# Side-chain preferences at a minibinder interface with a Cuniculiplasma phosphatase domain

Target, a phosphotyrosine protein phosphatase I domain-containing protein from Cuniculiplasma: MNKNRILFLCVENSARSKMAEAYGNHIGLTCKSAGTLPGTSINPLAIEVMEELGIHINLTLPKKMDAEMLQWADMVIIMGCSAEDSCPAPLVAGLKKKMVDWELEDPKGKSLEEVRSIRDQIIKKVGELSSELS

Starting design, an 82-residue minibinder: QKITEEDLERLVERFMQLFGPYFKGWTPEEAEEFLREHGKVLVRILMRQEGFESEEIERKADELLERVIKRMKERLEEEARQ

Predicted complex (target, then binder):
């Protein structure tokens, strides 16, 4: 049983954290995702670029991070929120969790090609994470 | 699992719940263009998540897409009148 439970966080839980969750679970990690101020919809382009690789994002609405998710996680990965007022980094740091901020660009409003590039960065970072944990 | 008319109506409503908010503020023409380019992927994934088999998905995906486009344009036209 894999004991490394990973929580991917961004502000909206509409694209970056959803893609990371999907890929992480696809390669055998145990992943969930959430947002600090969840958006109202999954970004359709994030879904499309993951489907190009045969990877399926679970079609659920963006969801808010809660205490149960934080308790569940062994590690928290922040997708990028250094300029956001809703960034969870200070809260997570106070809870003695392993935390990393990947500082990934927000795909909101970007072209399919730009979203594909962000996807590729996520795949690289999740793959490196998986290698470090094995 | 065979897709019925009731299933199609339910799938349209689910699509609107999941993605309707994404298009808020778009013109109907912008939304239609986007959905014609990207929407077939979305309807296929929705149908798969609802448990339909690949053969049924391929048979009904184009019809579901047209219904979704129609419903999204109607919603956006209503929004524009407010």
């Amino acid at each position: 049983m894999n004991k490394n439970r990973i929580l991917f966080l961004c502000v909206e839980n509409s694209a970056r954290s959803k893609m990371a969750e999907a890929y992480g679970n696809h390669i055998g990690l145990t992943c969930k995702s959430a947002g600090t101020l969840p958006g109202t919809s999954i970004n359709p382009l994030a879904i499309e670029v993951m489907e190009e690789l045969g990877i399926h994002i679970n079609l659920t609405l963006p969801k808010k991070m809660d205490a149960e998710m934080l308790q569940w996680a062994d590690m928290v990965i922040i997708m990028g929120c250094s300029a956001e007022d809703s960034c969870p980094a200070p809260l997570v740091a106070g809870l003695k969790k392993k935390m990393v901020d990947w500082e990934l660009e927000d795909p909101k409003g970007k072209s399919l090609e730009e979203v594909r590039s962000i996807r590729d960065q996520i795949i690289k970072k999740v793959g490196e994470l998986s290698s470090e944990l094995s | 699992q065979k897709i019925t008319e009731e299933d199609l109506e339910r799938l349209v409503e689910r699509f609107m719940q999941l993605f309707g908010p994404y298009f808020k503020g778009w013109t109907p023409e912008e939304a239609e263009e986007f959905l014609r380019e990207h929407g077939k992927v979305l309807v296929r994934i929705l149908m798969r998540q609802e448990g339909f088999e690949s053969e049924e998905i391929e048979r009904k995906a184009d019809e579901l897409l047209e219904r979704v486009i129609k419903r999204m344009k109607e919603r956006l036209e209503e929004e524009a009148r407010q």

The site comprised a target helix bearing Pro44, Leu45, Ile47, Glu48 and Glu51, the flanking loops Thr40–Asn43 and His56–Leu61, and nearby Leu112. The binder met it with helices 1 and 2. All complexes were modeled, and every binding outcome was predicted from them rather than measured. Each trial made two edits to the best binder so far, termed the incumbent.

## The edges of the site

The first trial changed proline 21 to glycine and glutamate 53 to proline. Pro21, in helix 1, had rested against target Thr40, whereas Glu53 lay in a loop without lasting target contact. Predicted affinity rose, and this design became the incumbent. Gly21 only grazed the target, but binder Leu18 exchanged its hydrogen bond to target Ser41 for a backbone-to-backbone bond with target Ile42, which binder Phe19 now also touched. Removing the rigid ring may have let helix 1 settle, although Pro53 could also have contributed.

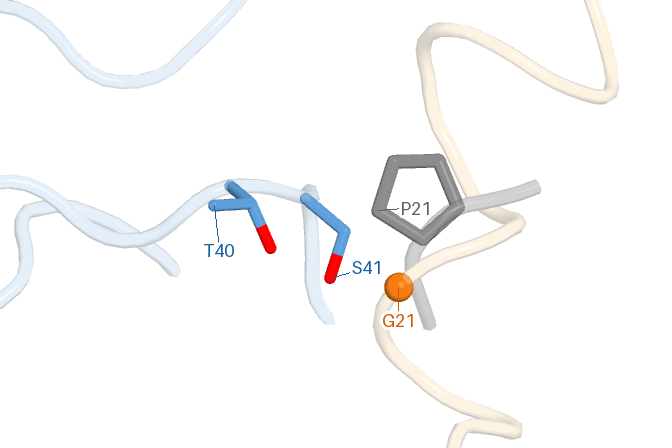
Proline 21 to glycine near target Thr40 and Ser41, with the old side chain in gray, the new in orange and target residues in blue. The close-ups each come from a single predicted structure, whose polar contacts are dashed; only those that persist from model to model count as bonds in the text.

Next came glycine 21 to glutamine and glutamine 49 to valine. Gln49, in helix 2, had lain against target Leu59 and hydrogen-bonded to its backbone. Computed binding went down. Gln21 reached target Thr40, and Val49 still touched Leu59, but valine's side chain cannot hydrogen-bond. That loss, with fewer contacts from binder Leu18 and Ile45, plausibly explained the decline.

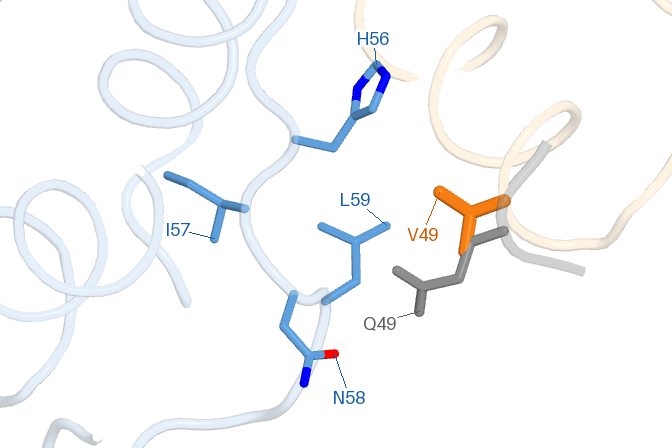
Glutamine 49 to valine beside target His56 through Leu59.

Histidine 38 to glutamate was paired with arginine 48 to histidine, both in helix 2. His38 had touched target Leu45, Glu48 and Leu112, hydrogen-bonding to Glu48, while Arg48 had formed a salt bridge with target Glu51. Predicted affinity fell sharply, and the complex could not be modeled reliably. Adding a negative charge and removing a positive one probably suited this acidic face poorly.

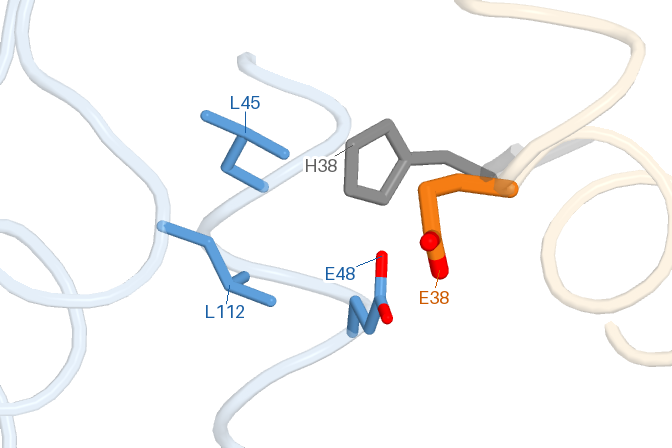
Histidine 38 to glutamate, overlaid on the incumbent's pose, with target Leu45, Glu48 and Leu112.

## Helix 1 and the target's Pro44 patch

Another trial took phenylalanine 19 to methionine and histidine 38 to lysine. Phe19 had covered target Ile42, Pro44 and Ile47, and His38 had bonded to target Glu48. The variant was predicted to bind far worse. Met19 retained only Pro44, and Lys38 stayed beside Glu48 without the hydrogen bond. Flexible chains apparently substituted poorly for one or both rings, even with a complementary charge.

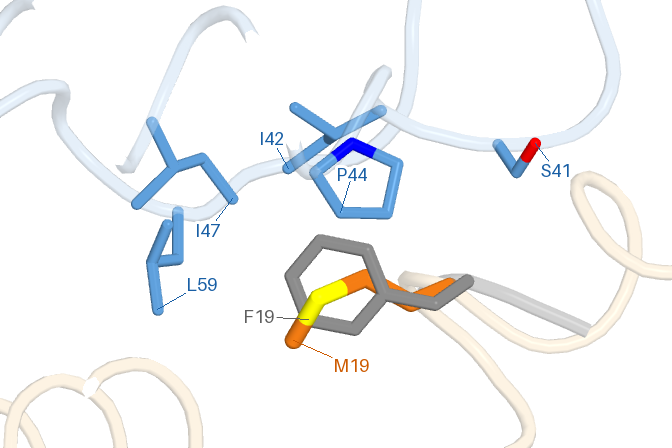
Phenylalanine 19 to methionine among target Ser41, Ile42, Pro44, Ile47 and Leu59.

Arginine 14 to asparagine accompanied tyrosine 22 to phenylalanine. Arg14 had hydrogen-bonded to the backbone of target Leu59, while Tyr22 had lain against target Asn43 and Pro44, with a backbone hydrogen bond to Ser41. Predicted affinity decreased. Phe22 preserved those contacts, but Asn14 made no lasting ones, and binder Gln17 and Phe19 lost touch with target Leu61 and Ile42, respectively. Either edit might have shifted helix 1.

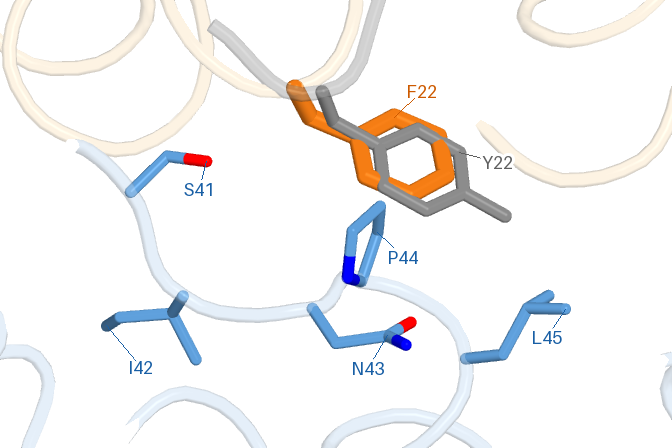
Tyrosine 22 to phenylalanine beside target Ser41 through Leu45.

The following edits were glutamine 17 to leucine and phenylalanine 19 to asparagine. Gln17 had touched target Leu61, and Phe19 the nonpolar patch around target Pro44. The pair was predicted to be severely damaging. Leu17 kept its predecessor's contact, whereas Asn19 merely skimmed the patch. A small polar amide probably left this hydrophobic surface poorly covered.

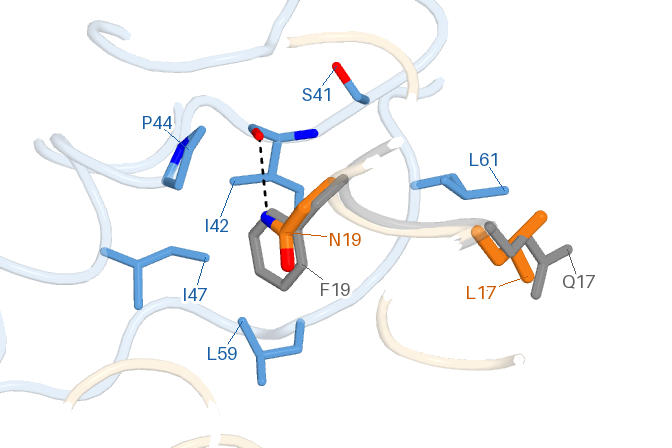
Phenylalanine 19 to asparagine and glutamine 17 to leucine, with target Ile42, Pro44, Ile47 and Leu61.

## Helix 2 and the target's Leu59 loop

Phenylalanine 34 to isoleucine was tested with glutamine 49 to arginine. Phe34 had covered target Pro44 and Leu45, and Gln49 had bonded to the target Leu59 backbone. Computed binding went down steeply, with no dependable placement of the binder. Isoleucine may have lacked the ring's reach, or arginine may have crowded the loop.

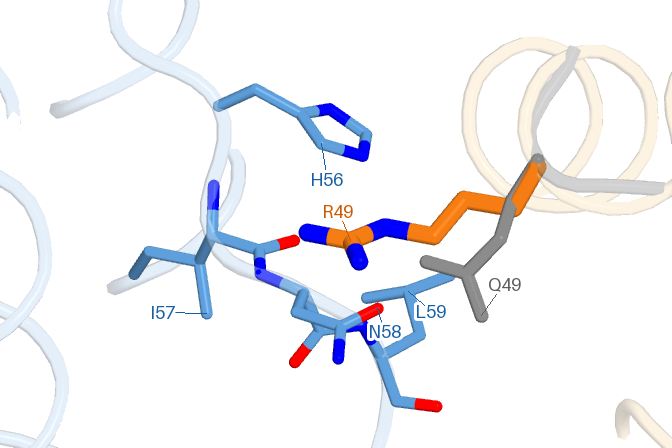
Glutamine 49 to arginine, overlaid on the incumbent's pose, with target His56 through Leu59.

A further trial changed glycine 21 to leucine and histidine 38 to leucine. Gly21 had brushed target Thr40 and Ser41, while His38 had bonded to target Glu48. Predicted affinity fell greatly, and the binder's position became uncertain. Leucine offers a carboxylate no hydrogen bond, a likely cost, though added bulk at position 21 could also have interfered.

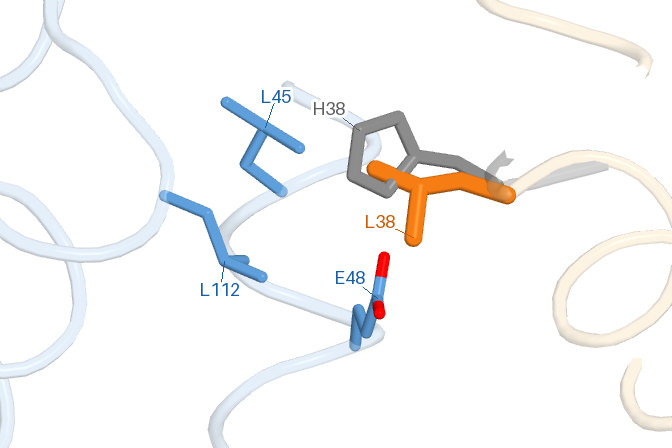
Histidine 38 to leucine, overlaid on the incumbent's pose, with target Leu45, Glu48 and Leu112.

Arginine 14 to leucine and leucine 46 to isoleucine altered two neighbors of target Leu59, which Arg14 had hydrogen-bonded and Leu46 had leaned against. Both edits were predicted to be tolerated, with about the same binding, and the incumbent stayed. Leu14 lost the bond and Ile46 made only glancing contact, while binder Ile45 and Arg48 gained target Ile47 and His56, respectively. The Arg14 bond thus seemed dispensable, so its loss alone was unlikely to explain the earlier Asn14 variant.

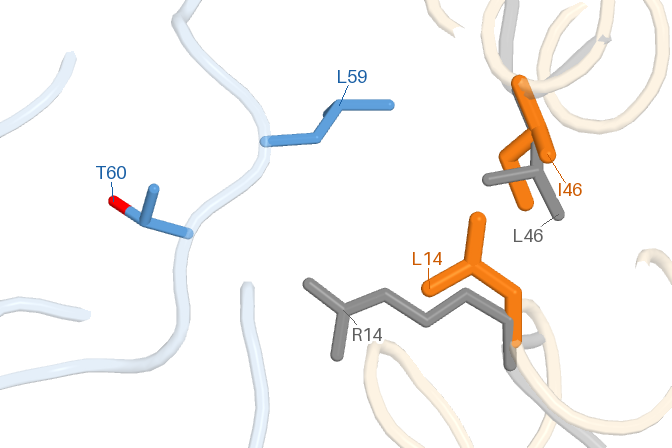
Leucine 46 to isoleucine and arginine 14 to leucine near target Leu59 and Thr60.

Isoleucine 45 to leucine was combined with glutamine 49 to glutamate. Ile45 had sat against target Glu51 and Leu59, with Gln49 bonded to the Leu59 backbone. Predicted affinity increased, and both edits were carried forward. Binder Leu45 additionally reached target Ile47 and His56, while Glu49 retained a backbone bond to Leu59. Leucine, which branches farther from the main chain, probably fitted better between the target's helix and loop.

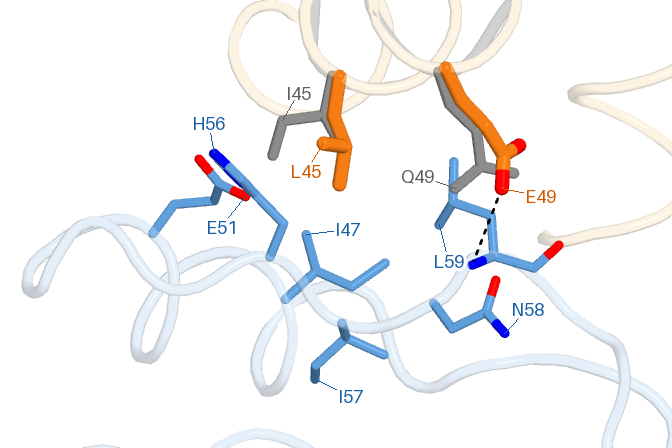
Isoleucine 45 to leucine and glutamine 49 to glutamate, with target Ile47, Glu51, His56 and Leu59.

The next trial made arginine 14 to histidine and phenylalanine 34 to leucine. Arg14 had bonded to the target Leu59 backbone, and Phe34 had covered target Pro44 and Leu45. This design was predicted to bind much worse and yielded no trustworthy complex. Since position 14 had accepted leucine, loss of the Phe34 ring was the likelier cause.

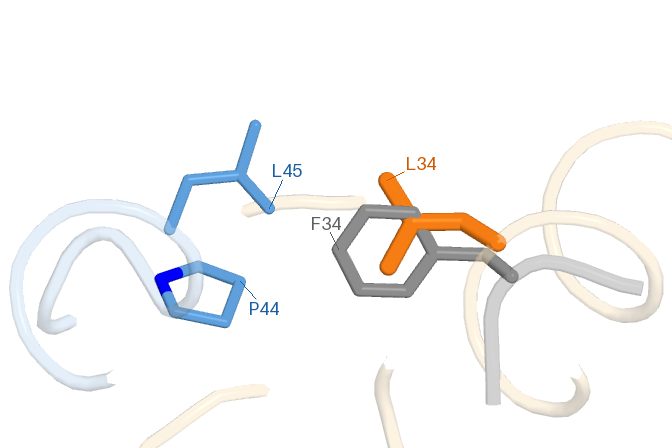
Phenylalanine 34 to leucine beside target Pro44 and Leu45.

Phenylalanine 34 to leucine recurred, now with leucine 45 to tyrosine. Binder Leu45 had touched target Ile47, Glu51, His56 and Leu59. Predicted affinity again decreased greatly. Tyr45 kept those contacts and added a hydrogen bond to the target Ile57 backbone, but Leu34 no longer held target Pro44 and Leu45. The extra bond apparently could not offset the missing ring, though tyrosine's bulk may also have disturbed its neighbors.

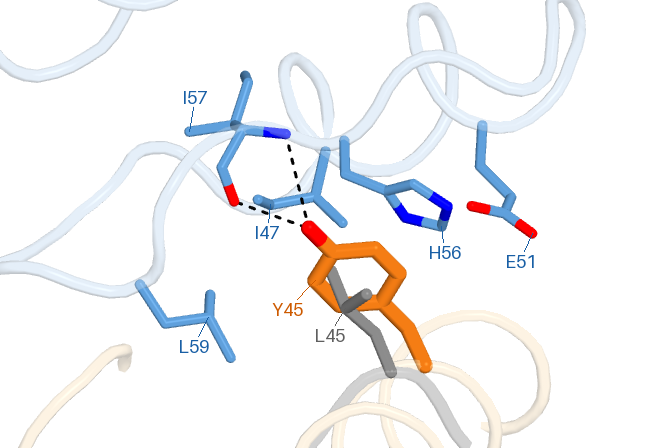
Leucine 45 to tyrosine among target Ile47, Glu51, His56, Ile57 and Leu59.

Methionine 47 to leucine was paired with glutamate 49 to glutamine. Met47 had made no lasting target contact, and Glu49 had bonded to the target Leu59 backbone. The combination was predicted to be advantageous and became the incumbent. Leu47 likewise stayed off the target, while the restored Gln49 bonded to the backbones of target Ile57 and Leu59 and touched Asn58. An amide can both donate and accept hydrogen bonds, which probably suited this loop, although an indirect effect of Leu47 remained possible.

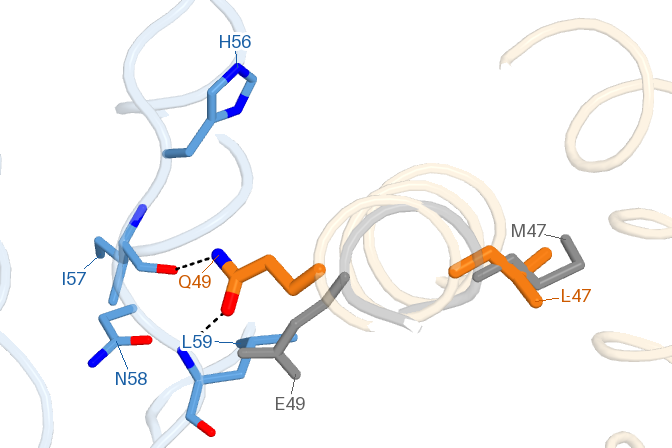
Glutamate 49 to glutamine and methionine 47 to leucine, with target His56 through Leu59.

## The hydrophobic center and its surroundings

Phenylalanine 19 to leucine and tyrosine 22 to lysine replaced two rings flanking target Pro44. Phe19 had also touched target Ile42 and Ile47, and Tyr22 target Asn43. Computed binding went down markedly. Leu19 lost Ile47 and Lys22 lost Asn43, suggesting that aliphatic chains covered this patch less fully than flat rings.

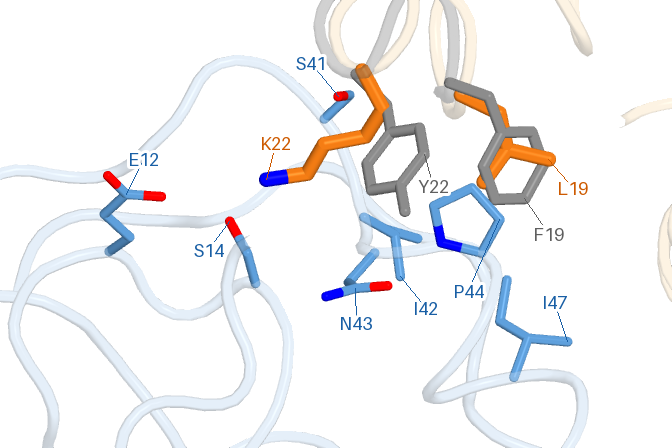
Tyrosine 22 to lysine and phenylalanine 19 to leucine, with target Ile42, Asn43, Pro44 and Ile47.

Leucine 18 to proline came with leucine 46 to isoleucine. Leu18 had lain along target Leu59, Thr60 and Leu61, and Leu46 against Leu59. Predicted affinity fell. Ile46 kept its contact, and Pro18 kept the backbone bond to target Ile42 but left the Leu59 loop. As Ile46 had been tolerated earlier, the compact, helix-straining proline was the more probable cause.

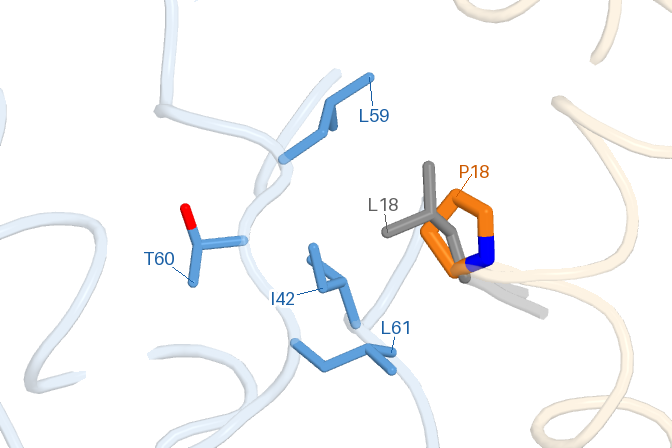
Leucine 18 to proline with target Ile42, Leu59, Thr60 and Leu61.

Glycine 21 to lysine was tried alongside leucine 42 to asparagine. Gly21 had skirted target Thr40 and Ser41, while Leu42 had pressed against target Pro44 and Ile47. The edits were predicted to be highly damaging, and no reliable binding arrangement emerged. Burying an amide against nonpolar residues was probably costly, and lysine may have added crowding.

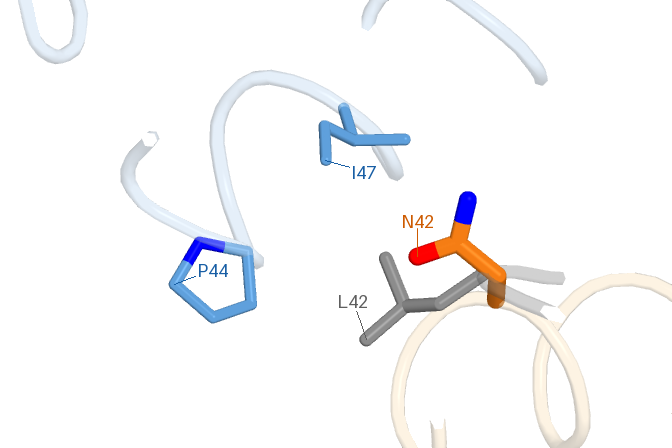
Leucine 42 to asparagine beside target Pro44 and Ile47.

Another pairing was phenylalanine 34 to tyrosine with leucine 46 to alanine. Phe34 had covered target Pro44 and Leu45, and Leu46 had touched target Leu59. The design was predicted to bind far worse. Tyr34 retained both contacts, but Ala46 scarcely reached Leu59. A gap left by alanine was a plausible cause, as was a poorly accommodated tyrosine hydroxyl.

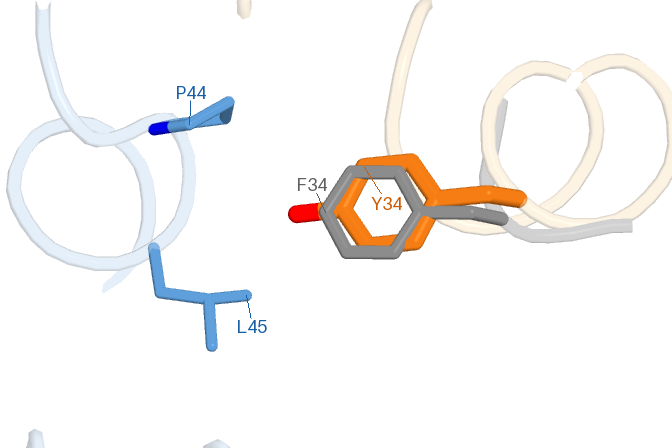
Phenylalanine 34 to tyrosine beside target Pro44 and Leu45.

Glutamine 17 to glutamate was combined with tryptophan 26 to methionine. Gln17 now only grazed target Thr40 and Leu61, and Trp26, in a loop, had no lasting target contact. Predicted affinity was essentially unchanged, and the incumbent was retained. The replacements were equally peripheral, which probably explained the tolerance.

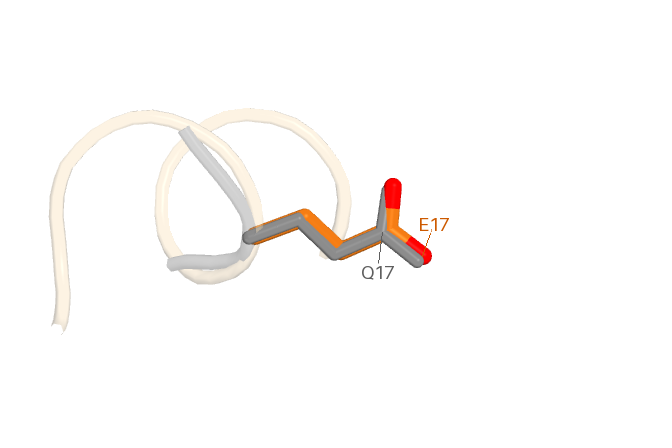
Glutamine 17 to glutamate, with no target residue near enough to be drawn.

## What the target wants from a binder

The best design overall had this sequence: QKITEEDLERLVERFMQLFGGYFKGWTPEEAEEFLREHGKVLVRLLLRQEGFPSEEIERKADELLERVIKRMKERLEEEARQ

It differed from the start at Gly21, Leu45, Leu47 and Pro53, and was predicted to bind far better, through a confidently modeled interface.

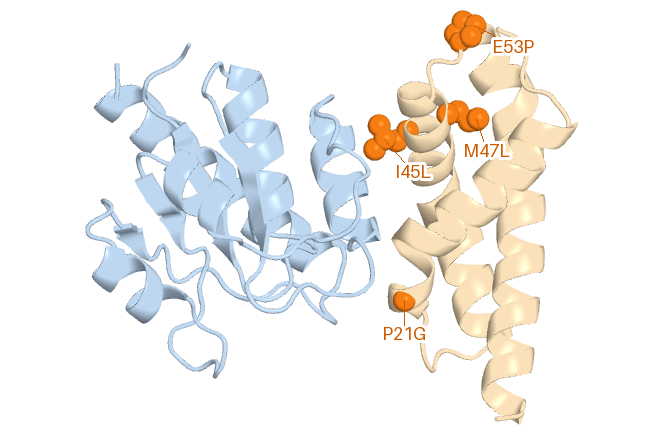
The final complex, with the target in pale blue, the binder in pale orange and side chains that differ from the start as orange spheres.

Although paired edits left individual contributions uncertain, the predictions favored a hydrophobic center around target Pro44, built from binder Phe19, Tyr22, Phe34 and Leu42. Near target Leu59 they favored leucine at binder positions 18 and 45, with leucine or isoleucine at 46. The preferred polar partners were binder His38 for target Glu48, Arg48 near target Glu51 and His56, and Gln49 for the backbone of target Ile57 and Leu59. Glycine suited binder position 21, while positions 14, 17 and 26 allowed some variation.

The predictions argued against replacing the central rings with aliphatic chains, placing small polar residues at binder positions 19 or 42, introducing proline at 18 or alanine at 46, and giving up the hydrogen bonds at 38 and 49.